Mutating a nanobody against a MoaD/ThiS family protein

The target, a MoaD/ThiS family protein from Nevskia: MSYIGTMRITVECYGASQRWCGAELVSLDLGETATVADALGRLAERYPELALRRDTVAVAIGDEIVASGRTLAEDERIALIPPVSGG

The starting binder, a nanobody of 123 residues: EVQLLESGGGEVQPGGSLRLSCAASGFTFSSSAMSWYRQAPGKQREWVSTILSGGNALYAESVKGRFTISRDNAKNTLYLQMSSLRAEDTAVYYCAKLLIRDGVIRLTNVDYWGQGTLVTVKP

The two are predicted to dock like this:
């Protein structure tokens, strides 16, 4: 249950991250006090191509680019924003 | 003193392309988050695109796949490559430097505005 020990978030994959994750949207179940860093860690465990590139990815929540220590909440939607490749 | 100077606007046919430039001075461009906004006649200014110092880019849904934001840190210049232009893209386009506060960036929190450059898409 998401209220007991876990929470669910939606990860929106942009640009190259759609290929890395094989999807436009990914659901994650995380601990109740999980941060953006925790979400990225779980994604990196699941998706090796993301793991190789995680240091280059920015994360957005709504209109805000957030730091990795930002605490997540139930049903939050986070966006993975990889850098624009050279051309 | 912060200055943002846009250029590259003009008239174009539907389906056409334009490249906007914004020459920046008075701040450390390479560490900044930069945006384009636009304002059509009679409408409020709206966010178009943002590029972060690391080159991460975000786009408004209405321009995804058609517009590309880029930066050249050696030239202190922000660009917007616009393609597949439509009549609804007609607007004054503004270069903007975003405010960074405690390492946090809000996409709509503008620190400084440029003067704007007009883009007109004609039938």
């Amino acid at each position: 249950m998401s209220y007991i020990g876990t929470m669910r978030i939606t990860v929106e994959c942009y640009g190259a991250s759609q290929r890395w994750c094989g999807a436009e949207l990914v659901s994650l179940d995380l601990g109740e006090t999980a941060t953006v860093a925790d979400a990225l860690g779980r994604l990196a465990e699941r998706y090796p191509e993301l793991a190789l590139r995680r240091d280059t990815v920015a994360v957005a929540i709504g209109d805000e680019i957030v730091a990795s220590g930002r605490t997540l909440a139930e049903d939050e939607r986070i966006a993975l924003i990889p850098p624009v490749s050279g051309g | 003193e912060v200055q943002l100077l846009e250029s590259g606007g003009g008239e174009v046919q539907p389906g056409g392309s334009l490249r906007l430039s914004c020459a920046a001075s008075g701040f450390t461009f390479s560490s900044s988050a930069m945006s384009w906004y636009r304002q059509a006649p009679g409408k409020q200014r709206e966010w178009v695109s943002t590029i972060l110092s690391g080159g991460n880019a975000l786009y408004a849904e209405s321009v995804k796949g058609r517009f590309t934001i880029s930066r050249d840190n050696a030239k202190n210049t922000l660009y917007l490559q616009m393609s597949s232009l439509r009549a609804e893209d007609t607007a004054v386009y503004y270069c903007a430097k975003l405010l960074i506060r405690d390492g946090v960036i809000r996409l709509t929190n503008v620190d400084y505005w440029g003067q704007g450059t007009l883009v007109t898409v004609k039938p």

The site on the target has two main parts. One includes the acidic D63 and E64 and the hydrophobic I65, where a loop runs into a strand. The binder's CDR3 loop lies along it, with I105 and L107 forming backbone hydrogen bonds. The other includes target T56, A58 and the stretch from I81 to V84, and meets the binder's CDR2 loop.

Residues are numbered sequentially along each chain, not by an antibody scheme. Every structure and binding outcome here is a computational prediction, not a measurement. Each candidate carries one mutation and is compared with the incumbent, the best design so far, from which it is made.

Binder R106, in CDR3, forms salt bridges with target D63 and E64. What does R106Q do?

Prediction: The mutation is expected to destabilize the complex greatly, and the candidate cannot be placed on the target with confidence. Glutamine is polar but neutral, so the likely cause is the loss of positive charge opposite two acidic residues.

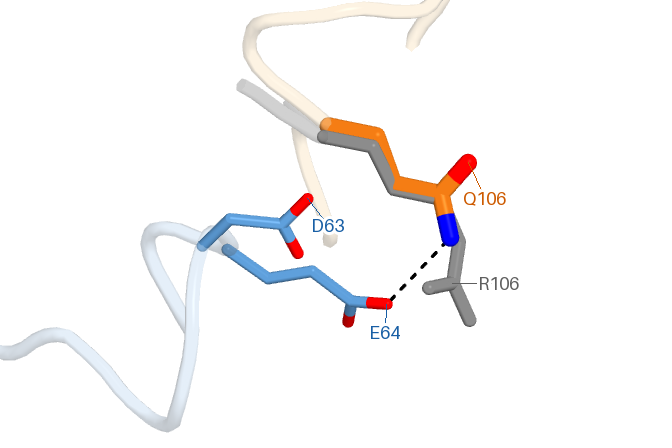
R106Q beside target D63 and E64, with the old side chain in gray, the new one in orange and target residues in blue. Only one of the repeated predictions is pictured each time, with dashes for its possible hydrogen bonds; the text goes by what most predictions agree on, which may be fewer bonds.

What if the same salt-bridging arginine becomes a large aromatic residue, in R106W?

Prediction: Computed affinity decreases sharply, again with no reliable binding arrangement. Tryptophan offers a broad packing surface, but that apparently cannot replace the attraction to the target's carboxylates.

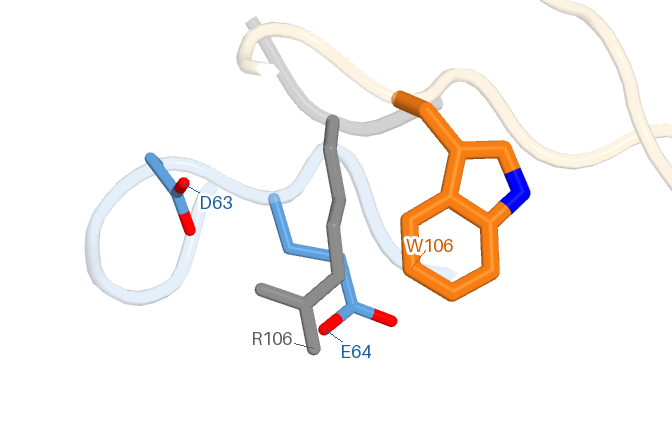
R106W overlaid on the incumbent's pose, with target D63 and E64.

In CDR2, binder G55 makes a backbone hydrogen bond with target V84. How does G55F fare?

Prediction: Modelled affinity increases, and this candidate becomes the incumbent. F55 keeps the backbone bond and rests against target G86, while binder T108 loses its hydrogen bond to target D63. The added contact with the target's tail may outweigh that loss.

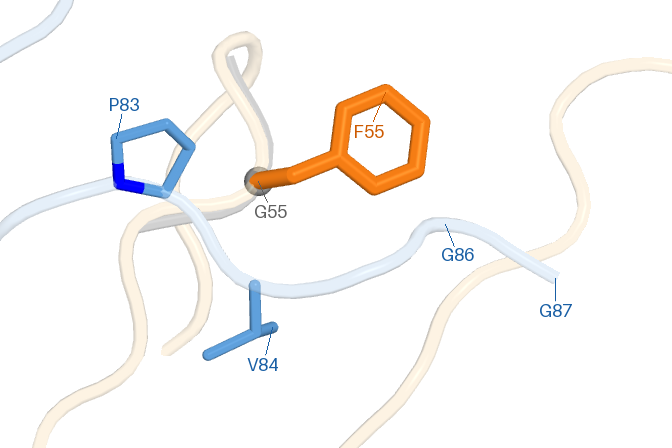
G55F with target P83, V84, G86 and G87.

Binder N56 hydrogen-bonds to the backbone of target T56 and I81 and sits against A58, I81 and P82. What follows from N56V?

Prediction: There is a large decrease in computed affinity, and no dependable pose emerges. Valine is close to asparagine in size but has no amide, so it probably leaves the target's backbone groups without a partner.

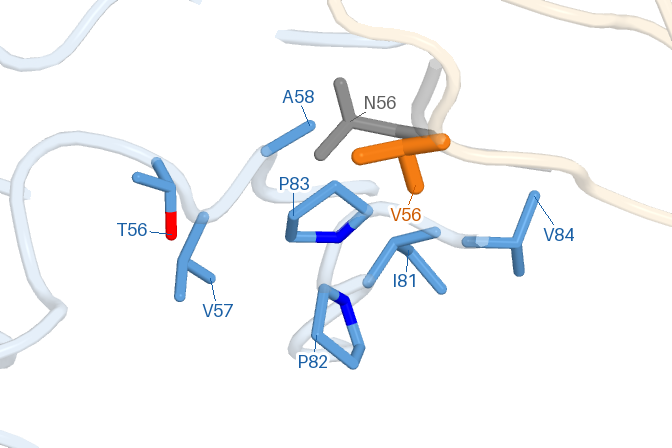
N56V overlaid on the incumbent's pose, with target T56 to A58 and I81 to V84.

The methyl group of binder A57 touches target V84. What happens when A57G removes it?

Prediction: The modelled complex is strongly destabilized. G57 only grazes target I81, P82 and V84. Losing a hydrophobic contact is one plausible cost, and glycine may also loosen the loop next to N56.

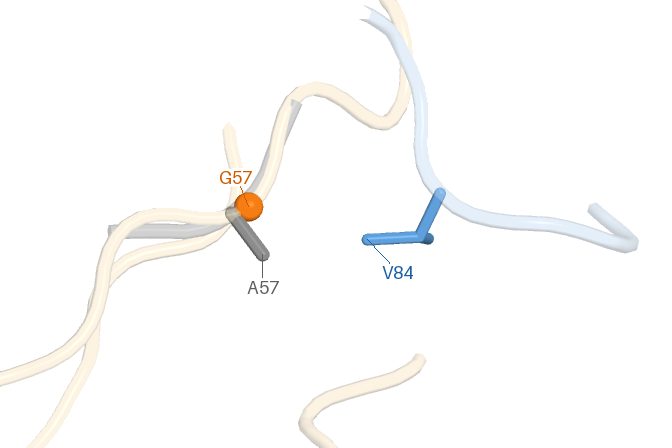
A57G with target V84.

Binder F55 bonds to the backbone of target V84 and lies against G86. How does a different ring, in F55H, compare?

Prediction: Expected affinity decreases. H55 retains the backbone bond but gives up the G86 contact, and neighbouring N56 stops packing against target I81. The smaller, more polar ring seems to seat this part of CDR2 less well.

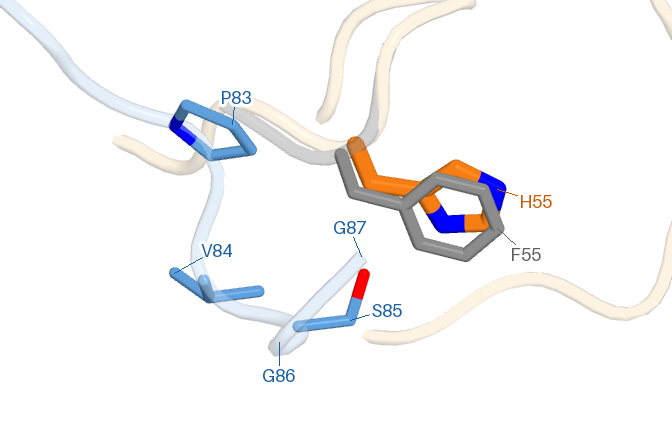
F55H with target P83 to G87.

In the incumbent, binder R106 lies against target E64 and forms its only salt bridge there. What is the effect of R106K?

Prediction: Computed affinity is essentially unchanged, and the incumbent keeps its arginine. Lysine reproduces both the packing and the salt bridge with E64. Set beside the glutamine and tryptophan results, this suggests that positive charge matters more here than arginine's particular shape.

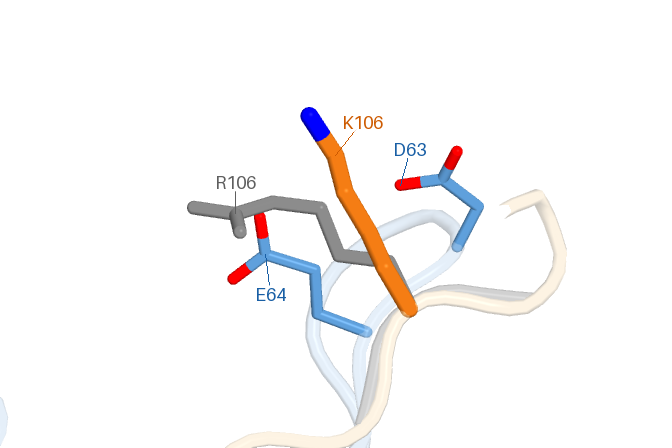
R106K with target D63 and E64.

What if binder F55, with its V84 backbone bond and G86 contact on the target, turns aliphatic in F55I?

Prediction: This is expected to destabilize the complex severely, and the binder's placement becomes uncertain. Hydrophobicity alone is evidently not enough. Isoleucine branches at its beta carbon, next to the backbone, and may resist a loop shape that glycine, phenylalanine and histidine can adopt.

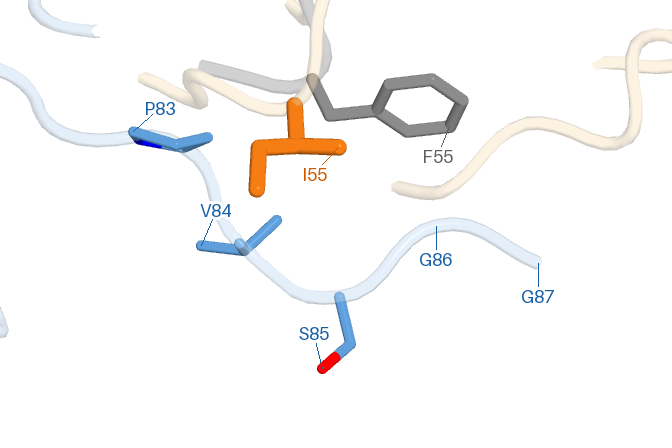
F55I overlaid on the incumbent's pose, with target P83 to G87.

The amide of binder N56 reaches the backbone of target T56 and I81. How does the complex respond to N56P?

Prediction: Modelled affinity falls steeply, with no trustworthy pose. Proline cannot supply the amide's hydrogen bonds, and its ring also constrains the backbone. Either effect could contribute.

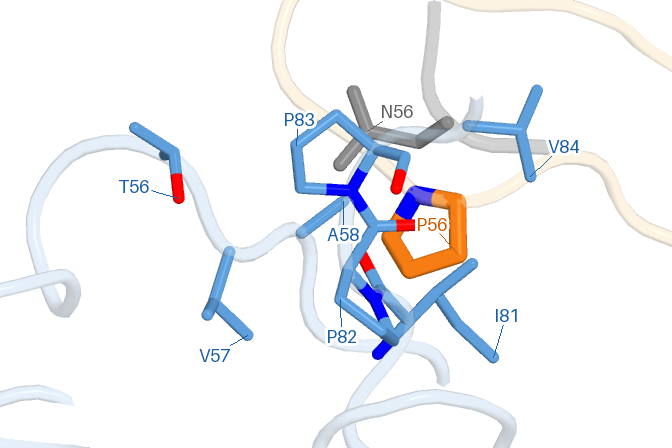
N56P overlaid on the incumbent's pose, with target T56 to A58 and I81 to V84.

Binder L107 shares a backbone hydrogen bond with target D63 and also packs against it. What comes of shortening it with L107A?

Prediction: A large destabilization is computed, and the candidate has no well-defined position on the target. Alanine could in principle make the same backbone bond, so leucine's bulk probably helps to hold CDR3 where that bond can form.

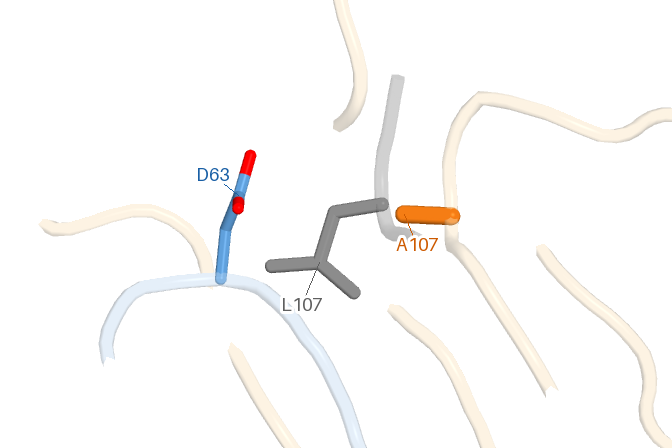
L107A with target D63.

Binder L52 makes a hydrophobic contact with target I65. What does its isomer do, in L52I?

Prediction: Expected affinity decreases greatly, and no convincing bound arrangement is found. Size and hydrophobicity hardly change, which points to shape. Moving the branch toward the backbone may spoil the fit against I65 or disturb CDR2 itself.

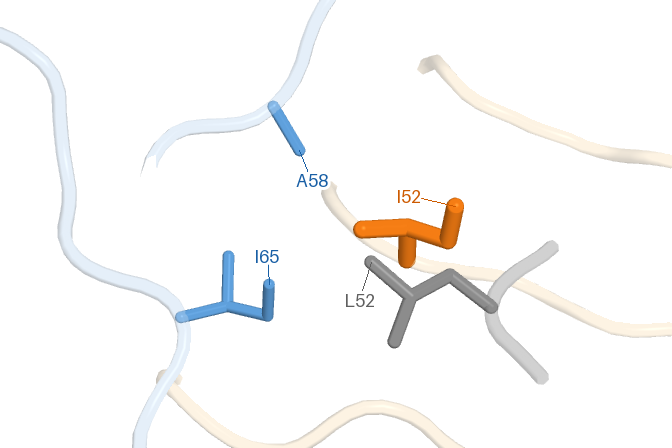
L52I with target A58 and I65.

Binder A57 rests on target V84. Where does the larger side chain of A57I lead?

Prediction: The mutation is expected to stabilize the complex, and it joins G55F in a new incumbent. I57 still contacts V84, while binder N56 no longer packs against target P82. With glycine below alanine and isoleucine above it, a reasonable inference is that more hydrophobic surface against V84 helps.

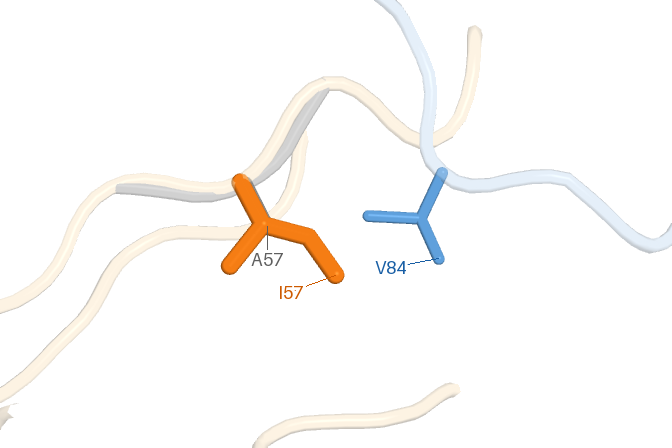
A57I with target V84.

In CDR3, binder G103 makes only faint contact with target I65, V66 and A67. What does adding a ring through G103F bring?

Prediction: Computed affinity drops far below the incumbent's. F103 merely brushes the same residues, and binder R106 regains a salt bridge with target D63. These contacts do not explain the drop. The loop may depend on glycine's backbone freedom.

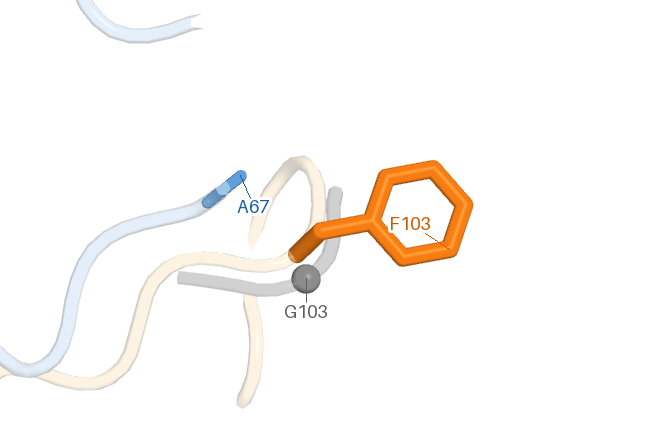
G103F with target A67.

In the present incumbent, binder F55 keeps its backbone bond with target V84 but no longer packs against G86. How does F55V turn out?

Prediction: Valine is expected to destabilize the complex greatly, leaving no reliable pose. Like isoleucine it is beta-branched, which strengthens the idea that this position tolerates little crowding near its backbone.

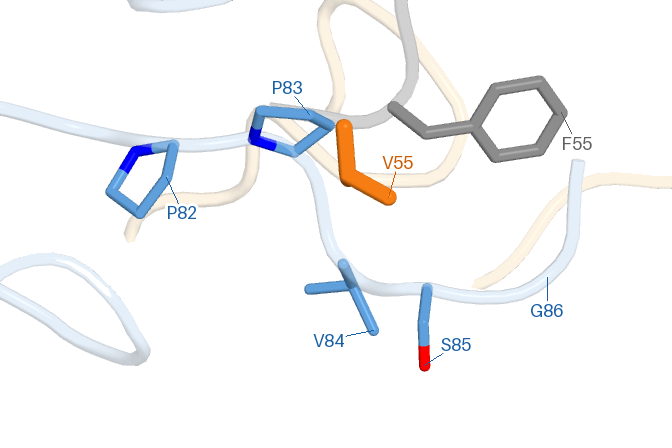
F55V overlaid on the incumbent's pose, with target P82 to G86.

Binder G103 skims target I65, V66 and A67. What happens with a flexible aliphatic side chain, in G103L?

Prediction: Modelled affinity decreases sharply, and the binding geometry is unresolved. Two different bulky residues now fare poorly here, consistent with a turn that needs glycine's flexibility or small size.

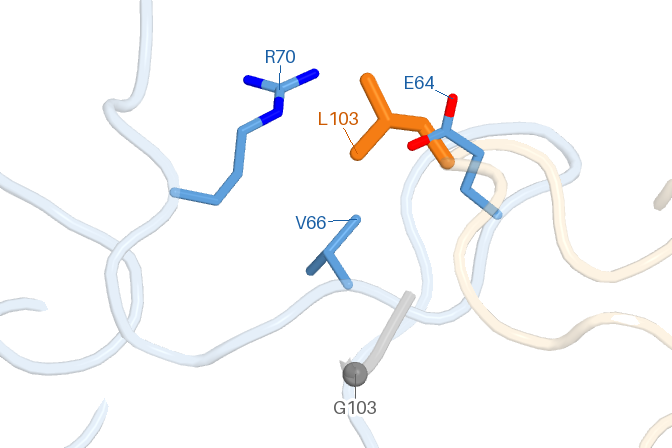
G103L overlaid on the incumbent's pose, with target E64, V66 and R70.

Binder G54 has only a glancing contact with target P83. What is the result of G54A?

Prediction: The single added methyl group strongly destabilizes the modelled complex, and no pose can be trusted. So slight a contact offers little explanation. Glycine may allow a bend in CDR2 that alanine strains.

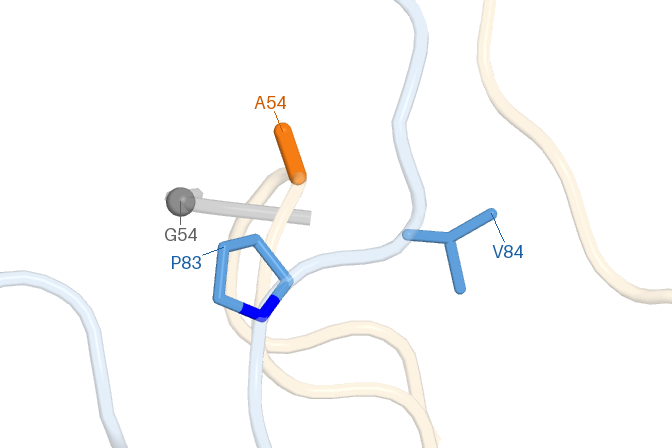
G54A overlaid on the incumbent's pose, with target P83 and V84.

Binder L107 meets target D63 through both packing and a backbone hydrogen bond. How does L107Y compare?

Prediction: Computed affinity decreases. Y107 preserves both interactions, so the contacts alone do not account for the change. Taken with alanine, the result suggests that bulk helps maintain the pose and that leucine's shape suits the spot better than a phenol ring.

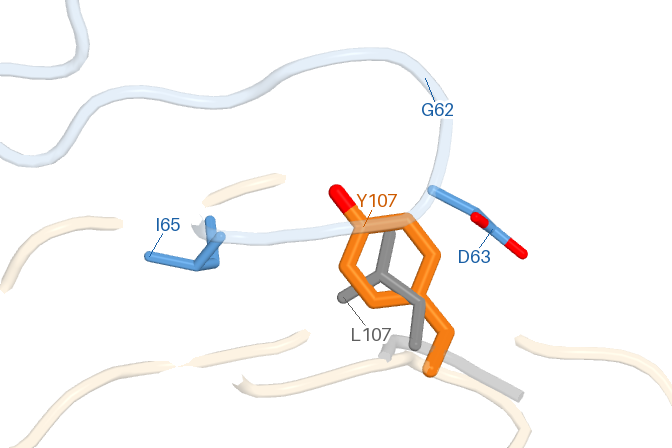
L107Y with target G62, D63 and I65.

Binder N56 now sits against target A58 and still bonds to the backbone of T56 and I81. What does N56W do?

Prediction: A severe loss of affinity is expected, and the candidate finds no clear seat on the target. The indole is probably too large for this space and unable to reproduce the amide's hydrogen-bond geometry.

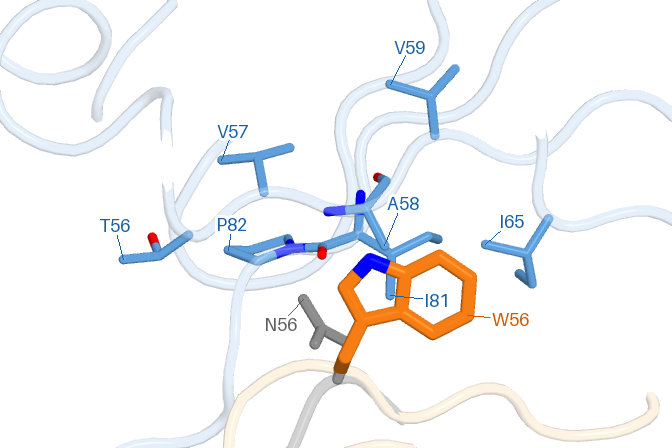
N56W overlaid on the incumbent's pose, with target T56 to V59, I65, I81 and P82.

And if that asparagine, with the same hydrogen bonds and A58 contact, is replaced through N56I?

Prediction: The complex is computed to be much less stable, with no dependable pose. Isoleucine could offer packing but no side-chain hydrogen bonds. All the replacements tried here lack the amide, which is the simplest shared explanation.

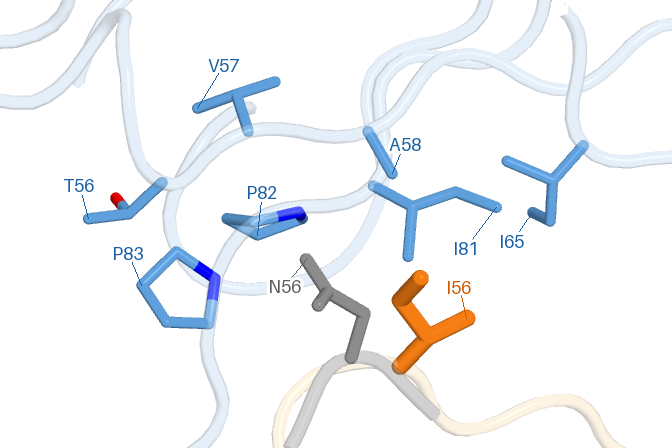
N56I with target T56 to A58, I65 and I81 to P83.

The best design overall carries G55F and A57I. Its predicted affinity is much higher than that of the starting binder, and its modelled interface is moderately confident.

Its sequence: EVQLLESGGGEVQPGGSLRLSCAASGFTFSSSAMSWYRQAPGKQREWVSTILSGFNILYAESVKGRFTISRDNAKNTLYLQMSSLRAEDTAVYYCAKLLIRDGVIRLTNVDYWGQGTLVTVKP

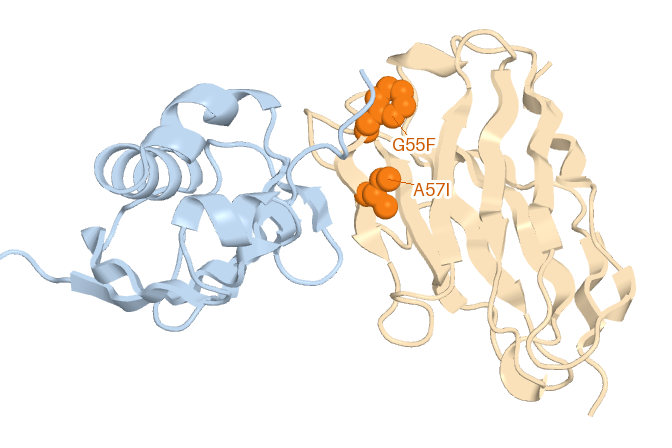
The whole final complex, with the target in pale blue, the binder in pale orange and the mutated side chains, F55 and I57, as orange spheres.

Along target D63 to I65, the predictions favor a CDR3 that pairs backbone to backbone through I105 and L107 and presents a positive charge at position 106, where arginine and lysine serve about equally against target E64. Leucine is preferred at 107 over tyrosine, and far over alanine. Binder L52, L58 and I105 cover target I65, and binder V104 lies against E64. Of these four, only L52 is tested, and leucine is strongly preferred there to isoleucine.

In CDR2, the predictions favor asparagine at 56, whose amide reaches the backbone of target T56 and I81, and a substantial hydrophobic side chain such as isoleucine at 57, against target V84. Phenylalanine is the best residue tried at 55, which bonds to the backbone of V84, although its G86 contact is absent from the final model and may not be the whole reason.

The changes to avoid in the binder, by these predictions, are removing the charge at 106, replacing N56, putting beta-branched residues at 52 or 55, and trimming the side chains at 57 or 107. G54 and G103 are also best kept: they hardly contact the target, yet every replacement tried greatly lowers predicted affinity.